# Fitting a nanobody to a DUF982 domain-containing protein

The chemical problem at this site on a DUF982 domain-containing protein from Rhizobiaceae was how to cover nonpolar surface without stranding the polar groups beside it. A helix presented leucine among glutamates and an arginine, while a neighboring loop offered backbone groups for hydrogen bonding.

Target sequence: MSKWKTPVELTLDSTNHQTVHGPYAAAMLLMISWPTQNGKERERAERMCLKAVNERIDAADAREAFLSAIEEAGLTLESRGTDPLAA

Starting nanobody (VHH): EVQLVESGGGLVQPGGSLRLSCVGSGRTSNILYRGWYRQAPGQEPEFLARIGRSGNIQYADSVKGRFTISRDLAKSTVYLQMDYLKPEDTAVYYCNALLMSTLENAWGQGTQVTVSS

Predicted complex (target, then binder):
């Protein structure tokens, strides 16, 4: 089953933190646990993740669709650490 | 690769306004969020505002109602309108972009805002 080299970490609500390692888990969250039902990016991400599970598209493309759905839903996305203001 | 350049900083009296600009270049279609942070000497960086690909906006409570983020997609530019400025708003202001491919932040070099009588 396809996996992402860099997992996606998000918060579905104040206590529900998820680490999503690939398009299958992402599709499950989108279908079952998503806080919105009619978002265009949610619908696209669901389709893209299911296609990636079936190896019809690159898993990286499904990951980008999932990230867009997270942004659309206003969910908290944990970014990778950097020290951009360390000087 | 994404490059960000801030402009619009300067000296302003308390109660005044400034508008900061952040021009992006490079692979700007790879950006999930664009936002603004500030850092005063001896302090930790402070999140101010961000706007996502869908147009969703978030503000820090400390600036809500005084600062407004907006964008011009054709120019790959994000703005921060700062009203009712106070001396405690004095800082270096940075724009940033969260990249979808790596989930890493790209940063500009910063623009100084000084609010003083």
């Amino acid at each position: 089953m396809s996996k992402w080299k860099t997992p996606v970490e998000l918060t579905l609500d104040s206590t529900n933190h998820q680490t999503v390692h690939g398009p299958y888990a992402a599709a499950m969250l989108l279908m079952i646990s998503w806080p919105t039902q009619n978002g265009k990016e949610r619908e696209r991400a669901e389709r893209m993740c299911l296609k990636a599970v079936n190896e019809r598209i690159d898993a990286a493309d499904a990951r980008e669709a999932f990230l867009s759905a997270i942004e659309e839903a206003g969910l908290t996305l944990e970014s990778r650490g950097t020290d951009p203001l360390a000087a | 690769e994404v490059q960000l350049v801030e402009s619009g900083g300067g000296l302003v009296q308390p109660g005044g306004s400034l508008r900061l600009s952040c021009v992006g270049s490079g692979r700007t279609s790879n950006i999930l969020y664009r936002g603004w942070y500030r850092q005063a000497p001896g302090q930790e960086p402070e999140f101010l505002a961000r706007i996502g690909r869908s147009g969703n906006i978030q503000y820090a409570d400390s600036v809500k109602g005084r600062f407004t983020i907006s964008r011009d997609l054709a120019k790959s530019t994000v703005y921060l309108q700062m009203d009712y400025l106070k001396p405690e708003d004095t800082a270096v202001y940075y724009c940033n972009a969260l990249l979808m491919s790596t989930l890493e932040n790209a940063w500009g070099q910063g623009t100084q805002v000084t609010v003083s009588s």

All structures and binding effects here were computed, and none was tested experimentally. Numbering runs sequentially along each chain, without an antibody scheme, and residues belong to the binder unless marked as the target's. Each candidate was compared with the parent sequence, meaning the best design up to that point.

## CDR1 and CDR3 around the helix leucine

Computationally, the candidate carrying Leu32Trp bound far less favorably than the parent sequence. Leu32, in CDR1, had rested against target Leu67 and Glu71, and with tryptophan the binder could not be placed reliably. Leucine can cover both another leucine and the carbon stem of a glutamate, and the broad indole probably fitted that space poorly.

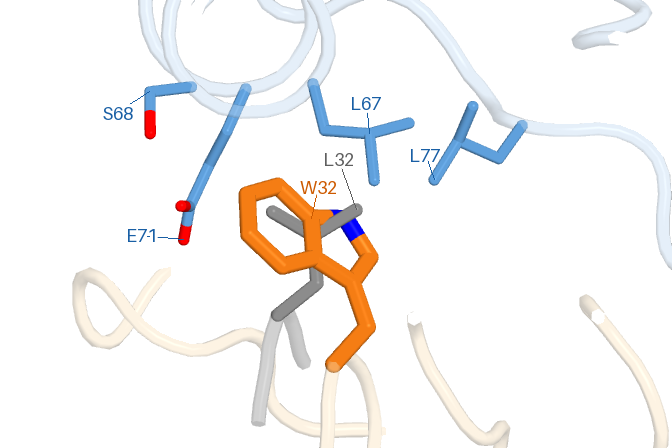
Leu32Trp beside target Leu67, Ser68, Glu71 and Leu77, with the old side chain gray, the new one orange and target residues blue. Only one of the repeated predictions is pictured each time, with dashes for its possible hydrogen bonds; the discussion ignores those that don't recur across predictions.

For Leu103Thr in CDR3, the predicted verdict was improved binding. Leucine had touched target Leu67 and Arg80 and shared a backbone-to-backbone hydrogen bond with that arginine. Threonine kept the bond and the Leu67 contact, and added a hydrogen bond to target Arg63. Nearby, Asn105 gained bonds to target Ser79 and the Arg80 backbone. With both a methyl and a hydroxyl, threonine plausibly suited this border between nonpolar and charged surface. The mutation entered the parent sequence.

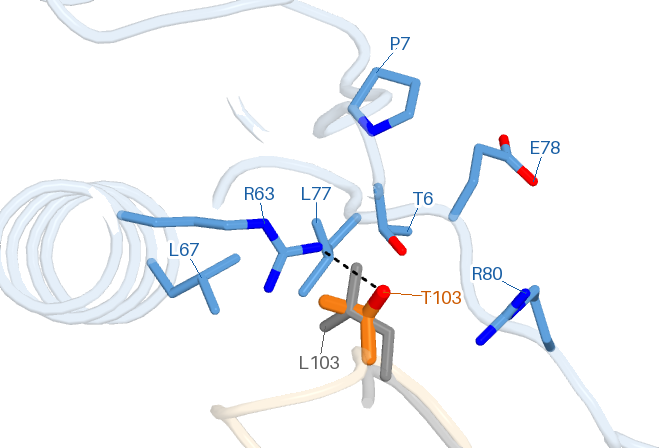
Leu103Thr among target residues including Arg63, Leu67 and Arg80.

## Along the helix and the adjoining loop

Gly52Ser and Leu98Gly were made together, and the modeled outcome was a steep decline in binding. Gly52 in CDR2 had grazed target Glu71, and Leu98 in CDR3 had lain against target Ser79. The candidate had no dependable binding geometry. Crowding at one position or lost packing at the other could have been responsible.

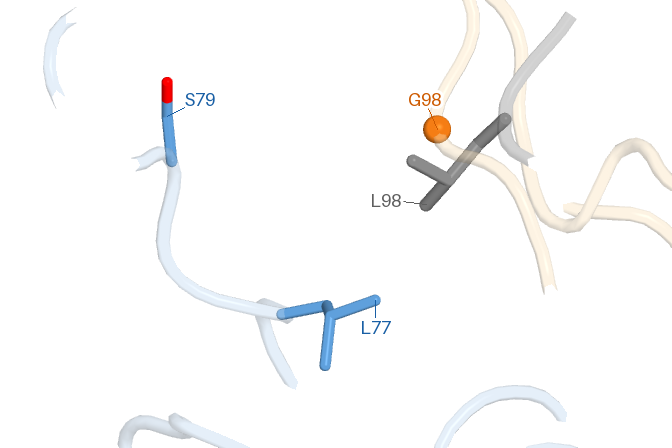
Leu98Gly beside target Leu77 and Ser79.

Asn105His in CDR3 was expected to leave affinity about the same. Histidine preserved the hydrogen bond to target Ser79 but exchanged the bonds to the target's Arg80 backbone for packing against its Gly81 and Thr82. The trade appeared roughly even, and the parent sequence kept asparagine.

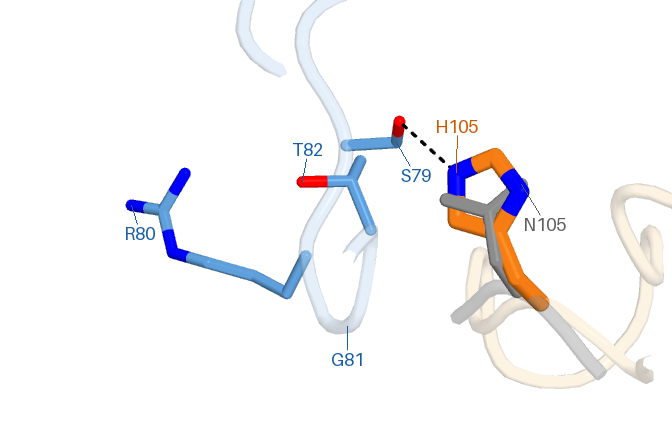
Asn105His alongside target Ser79, Arg80, Gly81 and Thr82.

The candidate combining Ser54Asp and Thr103Ser was compared with the parent sequence, and its predicted binding was much worse. Ser54 in CDR2 had hydrogen-bonded to target Glu71 through both backbone and side chain, while Thr103 had engaged target Arg63 and Leu67. No convincing complex emerged. Aspartate may have repelled the glutamate, and serine lacked threonine's methyl group, but neither effect was isolated.

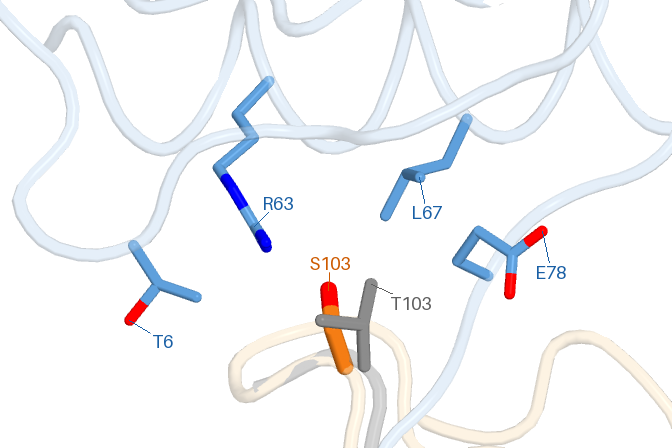
Thr103Ser overlaid on the earlier design's pose, near target Thr6, Arg63, Leu67 and Glu78.

Modeling Asn30Ser with Gly55Lys suggested poorer binding. Position 30 in CDR1 lost its faint contact with target Glu64, while lysine at 55 in CDR2 only brushed target Glu71, as glycine had. Farther away, Tyr94 and Leu98 lost their packing against target Pro84 and Ser79, respectively, and Thr103 lost its backbone bond to target Arg80. The local contacts did not explain those distant losses.

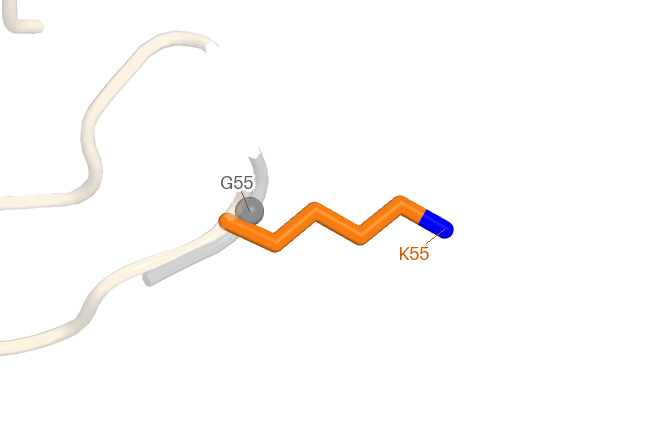
Gly55Lys, with no target residue near enough to be drawn.

## The charged residues of the site

In the calculations, the Leu32Lys candidate compared very unfavorably with the parent sequence. Leucine's contacts with target Leu67 and Glu71 gave way to an uncertain placement of the binder. Although lysine can pair with glutamate, this position seemed to need branched nonpolar packing more than an opposite charge.

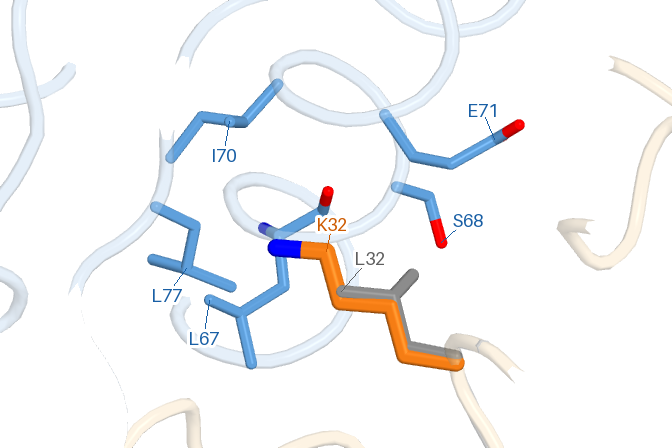
Lys32 from Leu32Lys superimposed on the earlier design's pose, near target Leu67, Ile70 and Glu71.

The computed verdict on Glu104Asp with Asn105Asp was sharply worsened binding. In CDR3, Glu104 had packed and formed a salt bridge with target Arg80, while Asn105 had bonded to target Ser79 and the Arg80 backbone. The new contacts could not be assigned reliably. A shorter acid might have missed the arginine, and aspartate at 105 would have lacked asparagine's side-chain hydrogen bond donor.

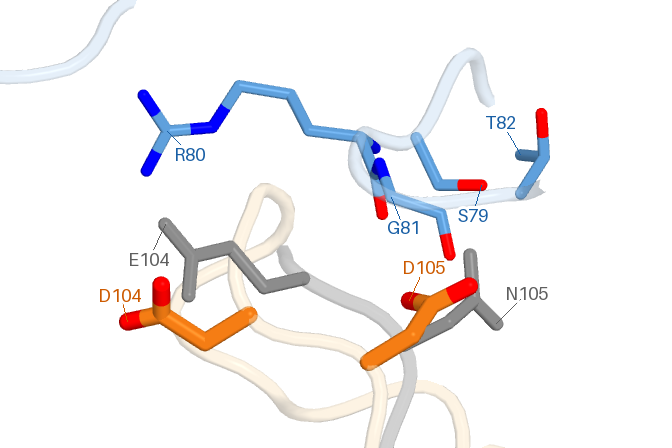
Glu104Asp and Asn105Asp overlaid on the earlier design's pose, beside target Ser79, Arg80, Gly81 and Thr82.

Tyr33Ser and Gly52Ala were introduced together, and predicted binding declined. Tyr33 in CDR1 had leaned on target Glu71, whereas serine made no lasting contact. Alanine now packed against that glutamate, and Met100 reached target Leu67. However, Ser54 lost its backbone bond to target Glu71, Leu98 left target Ser79, and Thr103 lost its bond to target Arg63. An added methyl apparently could not stand in for the aromatic ring, though either mutation could have contributed.

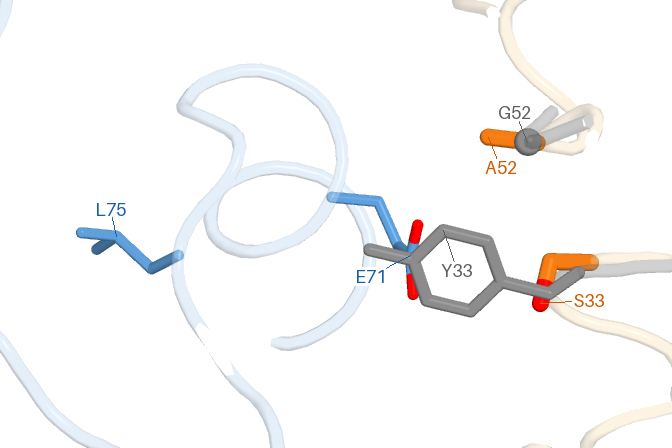
Tyr33Ser and Gly52Ala near target Glu71 and Leu75.

Leu32Thr with Ser101Arg was expected to lower affinity greatly. Leu32 had covered target Leu67 and Glu71, and the Ser101 backbone in CDR3 had bonded to target Arg63. Modeling gave no trustworthy arrangement. Threonine offered less nonpolar reach, and arginine may have brought like charges together.

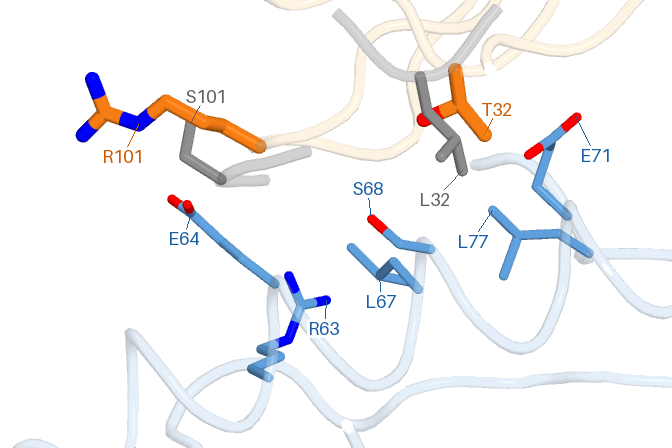
Leu32Thr and Ser101Arg with target residues including Arg63, Glu64, Leu67 and Glu71.

## Side-chain shape against the helix face

When Leu32Phe with Leu98Phe was assessed against the parent sequence, its computed binding was far worse. Leu32 had met target Leu67 and Glu71, and Leu98 had met target Ser79, but the aromatic pair yielded no well-defined complex. Both replacements were hydrophobic, which suggested that shape mattered in at least one of these places.

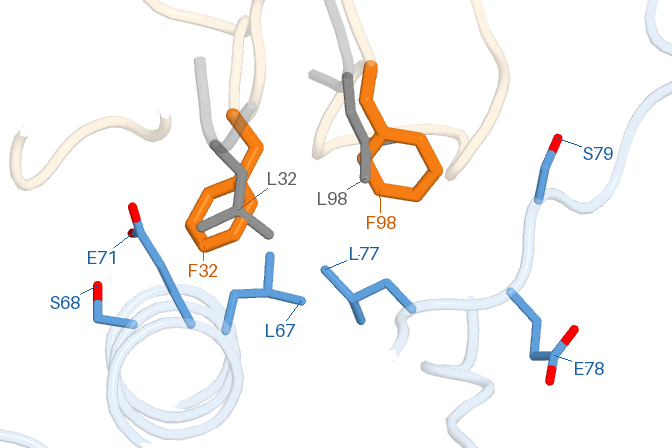
Leu32Phe and Leu98Phe near target Leu67, Glu71, Leu77 and Ser79.

Calculations on Tyr33Arg with Gly52Tyr pointed to much poorer binding. Tyr33 had lain against target Glu71, with Gly52 just within reach of it, and the candidate's orientation was unresolved. Moving the ring to 52 may have crowded the site, and a positive charge at 33 did not rescue the pair.

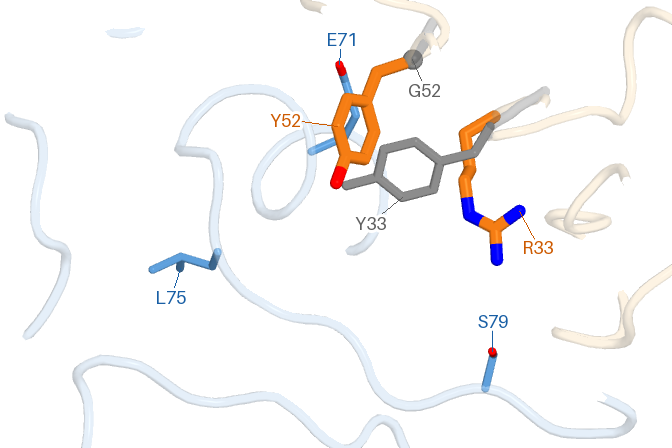
Tyr33Arg and Gly52Tyr laid onto the earlier design's pose, with target Glu71, Leu75 and Ser79.

Computationally, the candidate carrying Tyr33Lys and Ser54His bound much less well than the parent sequence. It gave up both the ring that touched target Glu71 and the hydroxyl that bonded to it, and no reliable pose was found. That glutamate seemed better served by close-fitting neutral partners than by these basic ones.

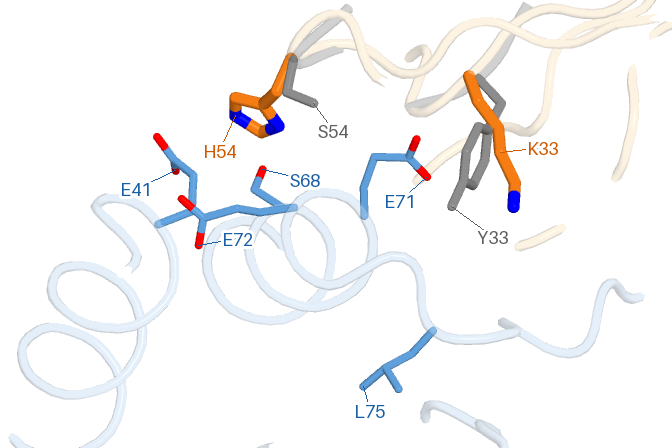
Tyr33Lys and Ser54His with target residues including Ser68, Glu71, Glu72 and Leu75.

For Thr103Phe, the predicted verdict was far weaker binding. Threonine had bonded to target Arg63 while touching target Leu67, whereas phenylalanine left the binding mode uncertain. The ring had no hydroxyl to offer, but leucine had been tolerated without one, so rigid bulk was probably the larger problem.

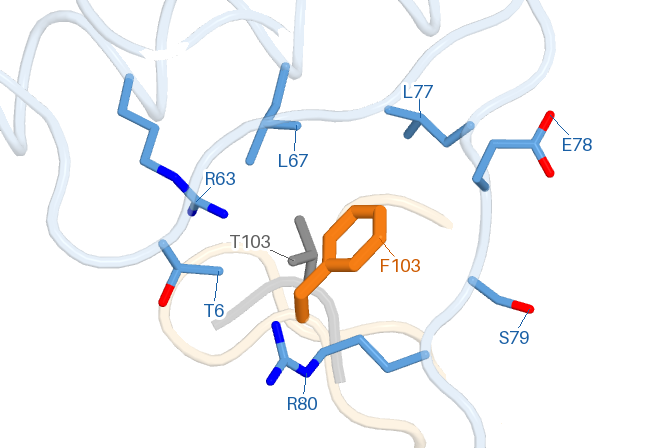
Thr103Phe among target residues including Arg63, Leu67, Leu77 and Arg80.

Leu32Asn was made alone, and modeled binding fell steeply. The packing against target Leu67 and Glu71 was replaced by no credible alternative. Because asparagine roughly resembles leucine in shape, the result suggested that nonpolar character mattered here as well as fit.

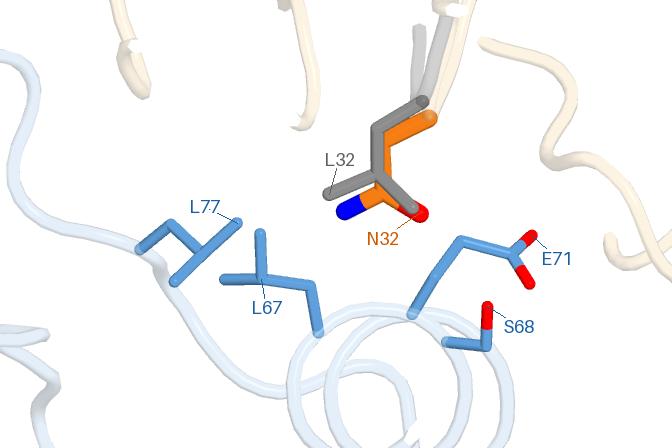
Leu32Asn beside target Leu67, Ser68, Glu71 and Leu77.

## CDR3 and CDR1 across the helix and loop

Met100Leu with Ser101Thr in CDR3 was expected to raise affinity. Both original residues had bonded to target Arg63 through their backbones, and methionine had touched target Glu64. Those bonds disappeared, but Leu100 covered both target Glu64 and Leu67, while Thr101 only skimmed target Arg63 and Glu64.

Elsewhere, framework Tyr37 gained contact with target Thr82, and Arg50 and Asn105 bonded to the backbones of target Leu77 and Gly81, respectively. Gln39 left target Leu85, and Thr103 and Asn105 lost their backbone pairing with target Arg80. The benefit may have come from this broader resettling, and neither mutation could be credited alone. Both joined the parent sequence.

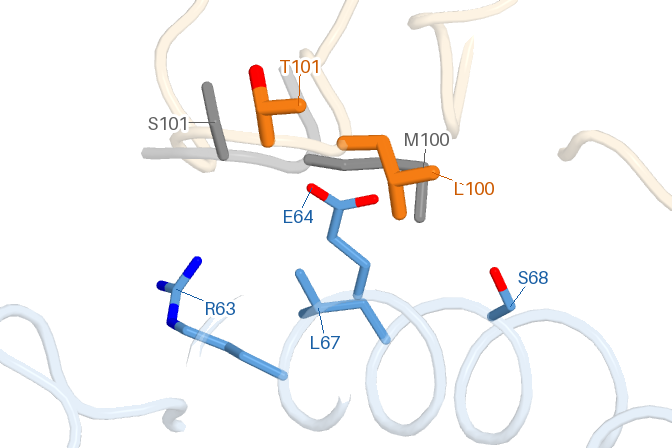
Met100Leu and Ser101Thr beside target Arg63, Glu64, Leu67 and Ser68.

Tyr33Ser with the reversion Leu100Met was weighed against this new parent sequence, and its predicted binding was worse. Serine lost tyrosine's packing against target Glu71 and Leu77. Methionine kept contact with target Glu64 and Leu67 and regained the backbone bond to target Arg63. Target Arg80 also recovered its bond with Thr103 and its packing and salt bridge with Glu104.

However, Tyr37, Pro45 and Arg50 lost their contacts with target Thr82, Asp83 and Leu77, respectively. Both candidates containing Tyr33Ser had now declined, which implicated the missing ring without isolating it.

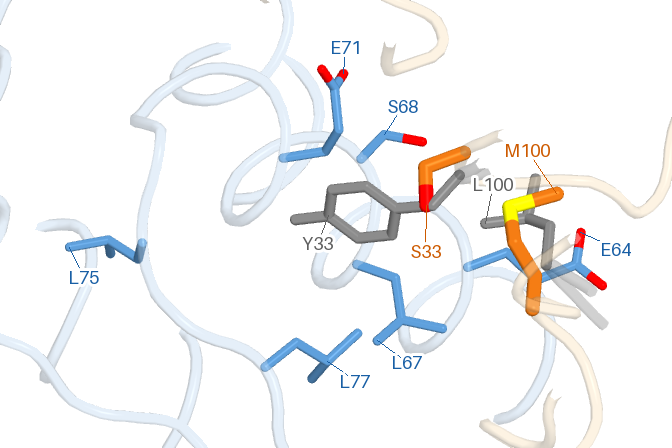
Leu100Met and Tyr33Ser near target Glu64, Leu67, Glu71 and Leu77.

Modeling Leu32Gly suggested far poorer binding. Glycine had no side chain to lay against target Leu67 and Glu71, and the binder found no clear placement. As with the other replacements here, losing leucine's nonpolar fit was a likely cause, perhaps compounded by a more flexible CDR1.

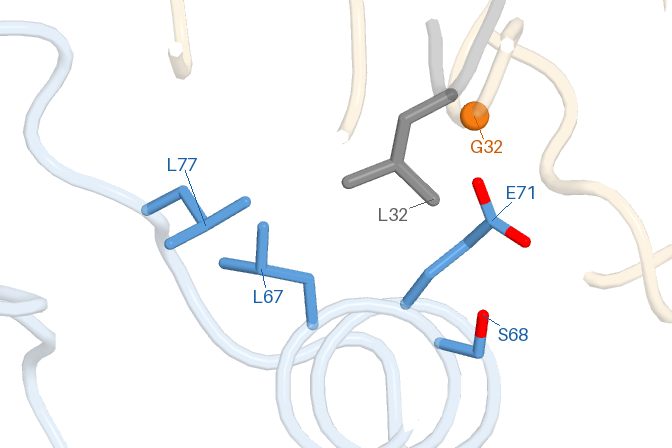
Leu32Gly with target Leu67, Ser68, Glu71 and Leu77.

In the calculations, the Asn105Val candidate bound far less favorably than the parent sequence. Asparagine had bonded to the backbone of target Gly81, while valine held no stable contact, and Arg50 also lost its bond to target Leu77. Since histidine had been tolerated earlier, this position probably needed a side chain able to donate a hydrogen bond.

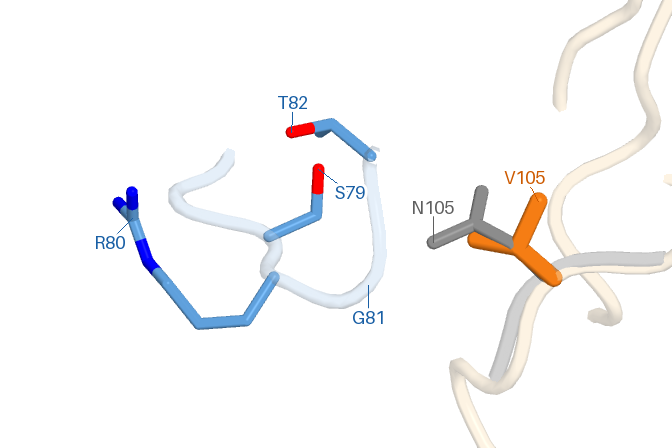
Asn105Val alongside target Ser79, Arg80, Gly81 and Thr82.

## The interface as a whole

The best design carried Met100Leu, Ser101Thr and Leu103Thr. It was predicted to bind far better than the starting nanobody, with a confidently modeled interface.

Final sequence: EVQLVESGGGLVQPGGSLRLSCVGSGRTSNILYRGWYRQAPGQEPEFLARIGRSGNIQYADSVKGRFTISRDLAKSTVYLQMDYLKPEDTAVYYCNALLLTTTENAWGQGTQVTVSS

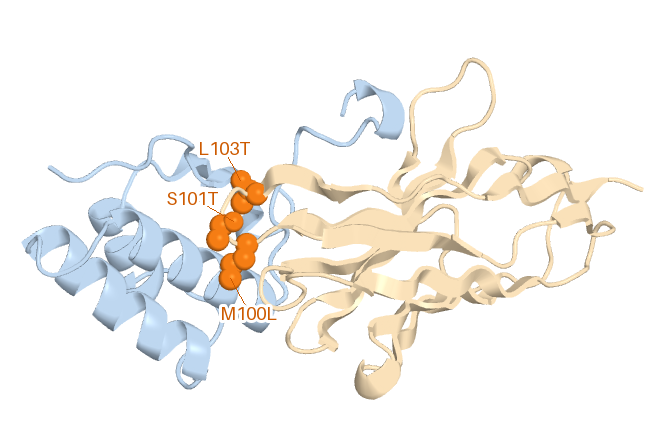
The final complex, with the target pale blue, the binder pale orange and side chains differing from the start as orange spheres.

Along the target helix, the predictions favored medium-sized aliphatic side chains over target Leu67: leucine at 32, and leucine at 100 in combination with Thr101. At 103 they favored threonine, which joined that packing while bonding to target Arg63. Around target Glu71, the preferred arrangement kept an aromatic Tyr33, a small Gly52 and neutral hydrogen bonding from Ser54 and Asn56, although the first three were only changed in pairs and Asn56 was never varied.

Along the target loop, the favored design used Arg50, Gln58 and a polar donor at 105 to engage the backbone, with Leu98 against target Leu77. Framework Tyr37, Pro45, Tyr94 and Trp107 covered target Thr82 through Pro84.

The predictions argued against aromatic, polar or absent side chains at 32, phenylalanine at 103, valine at 105, and giving up fitted packing merely to place a positive charge near a target glutamate.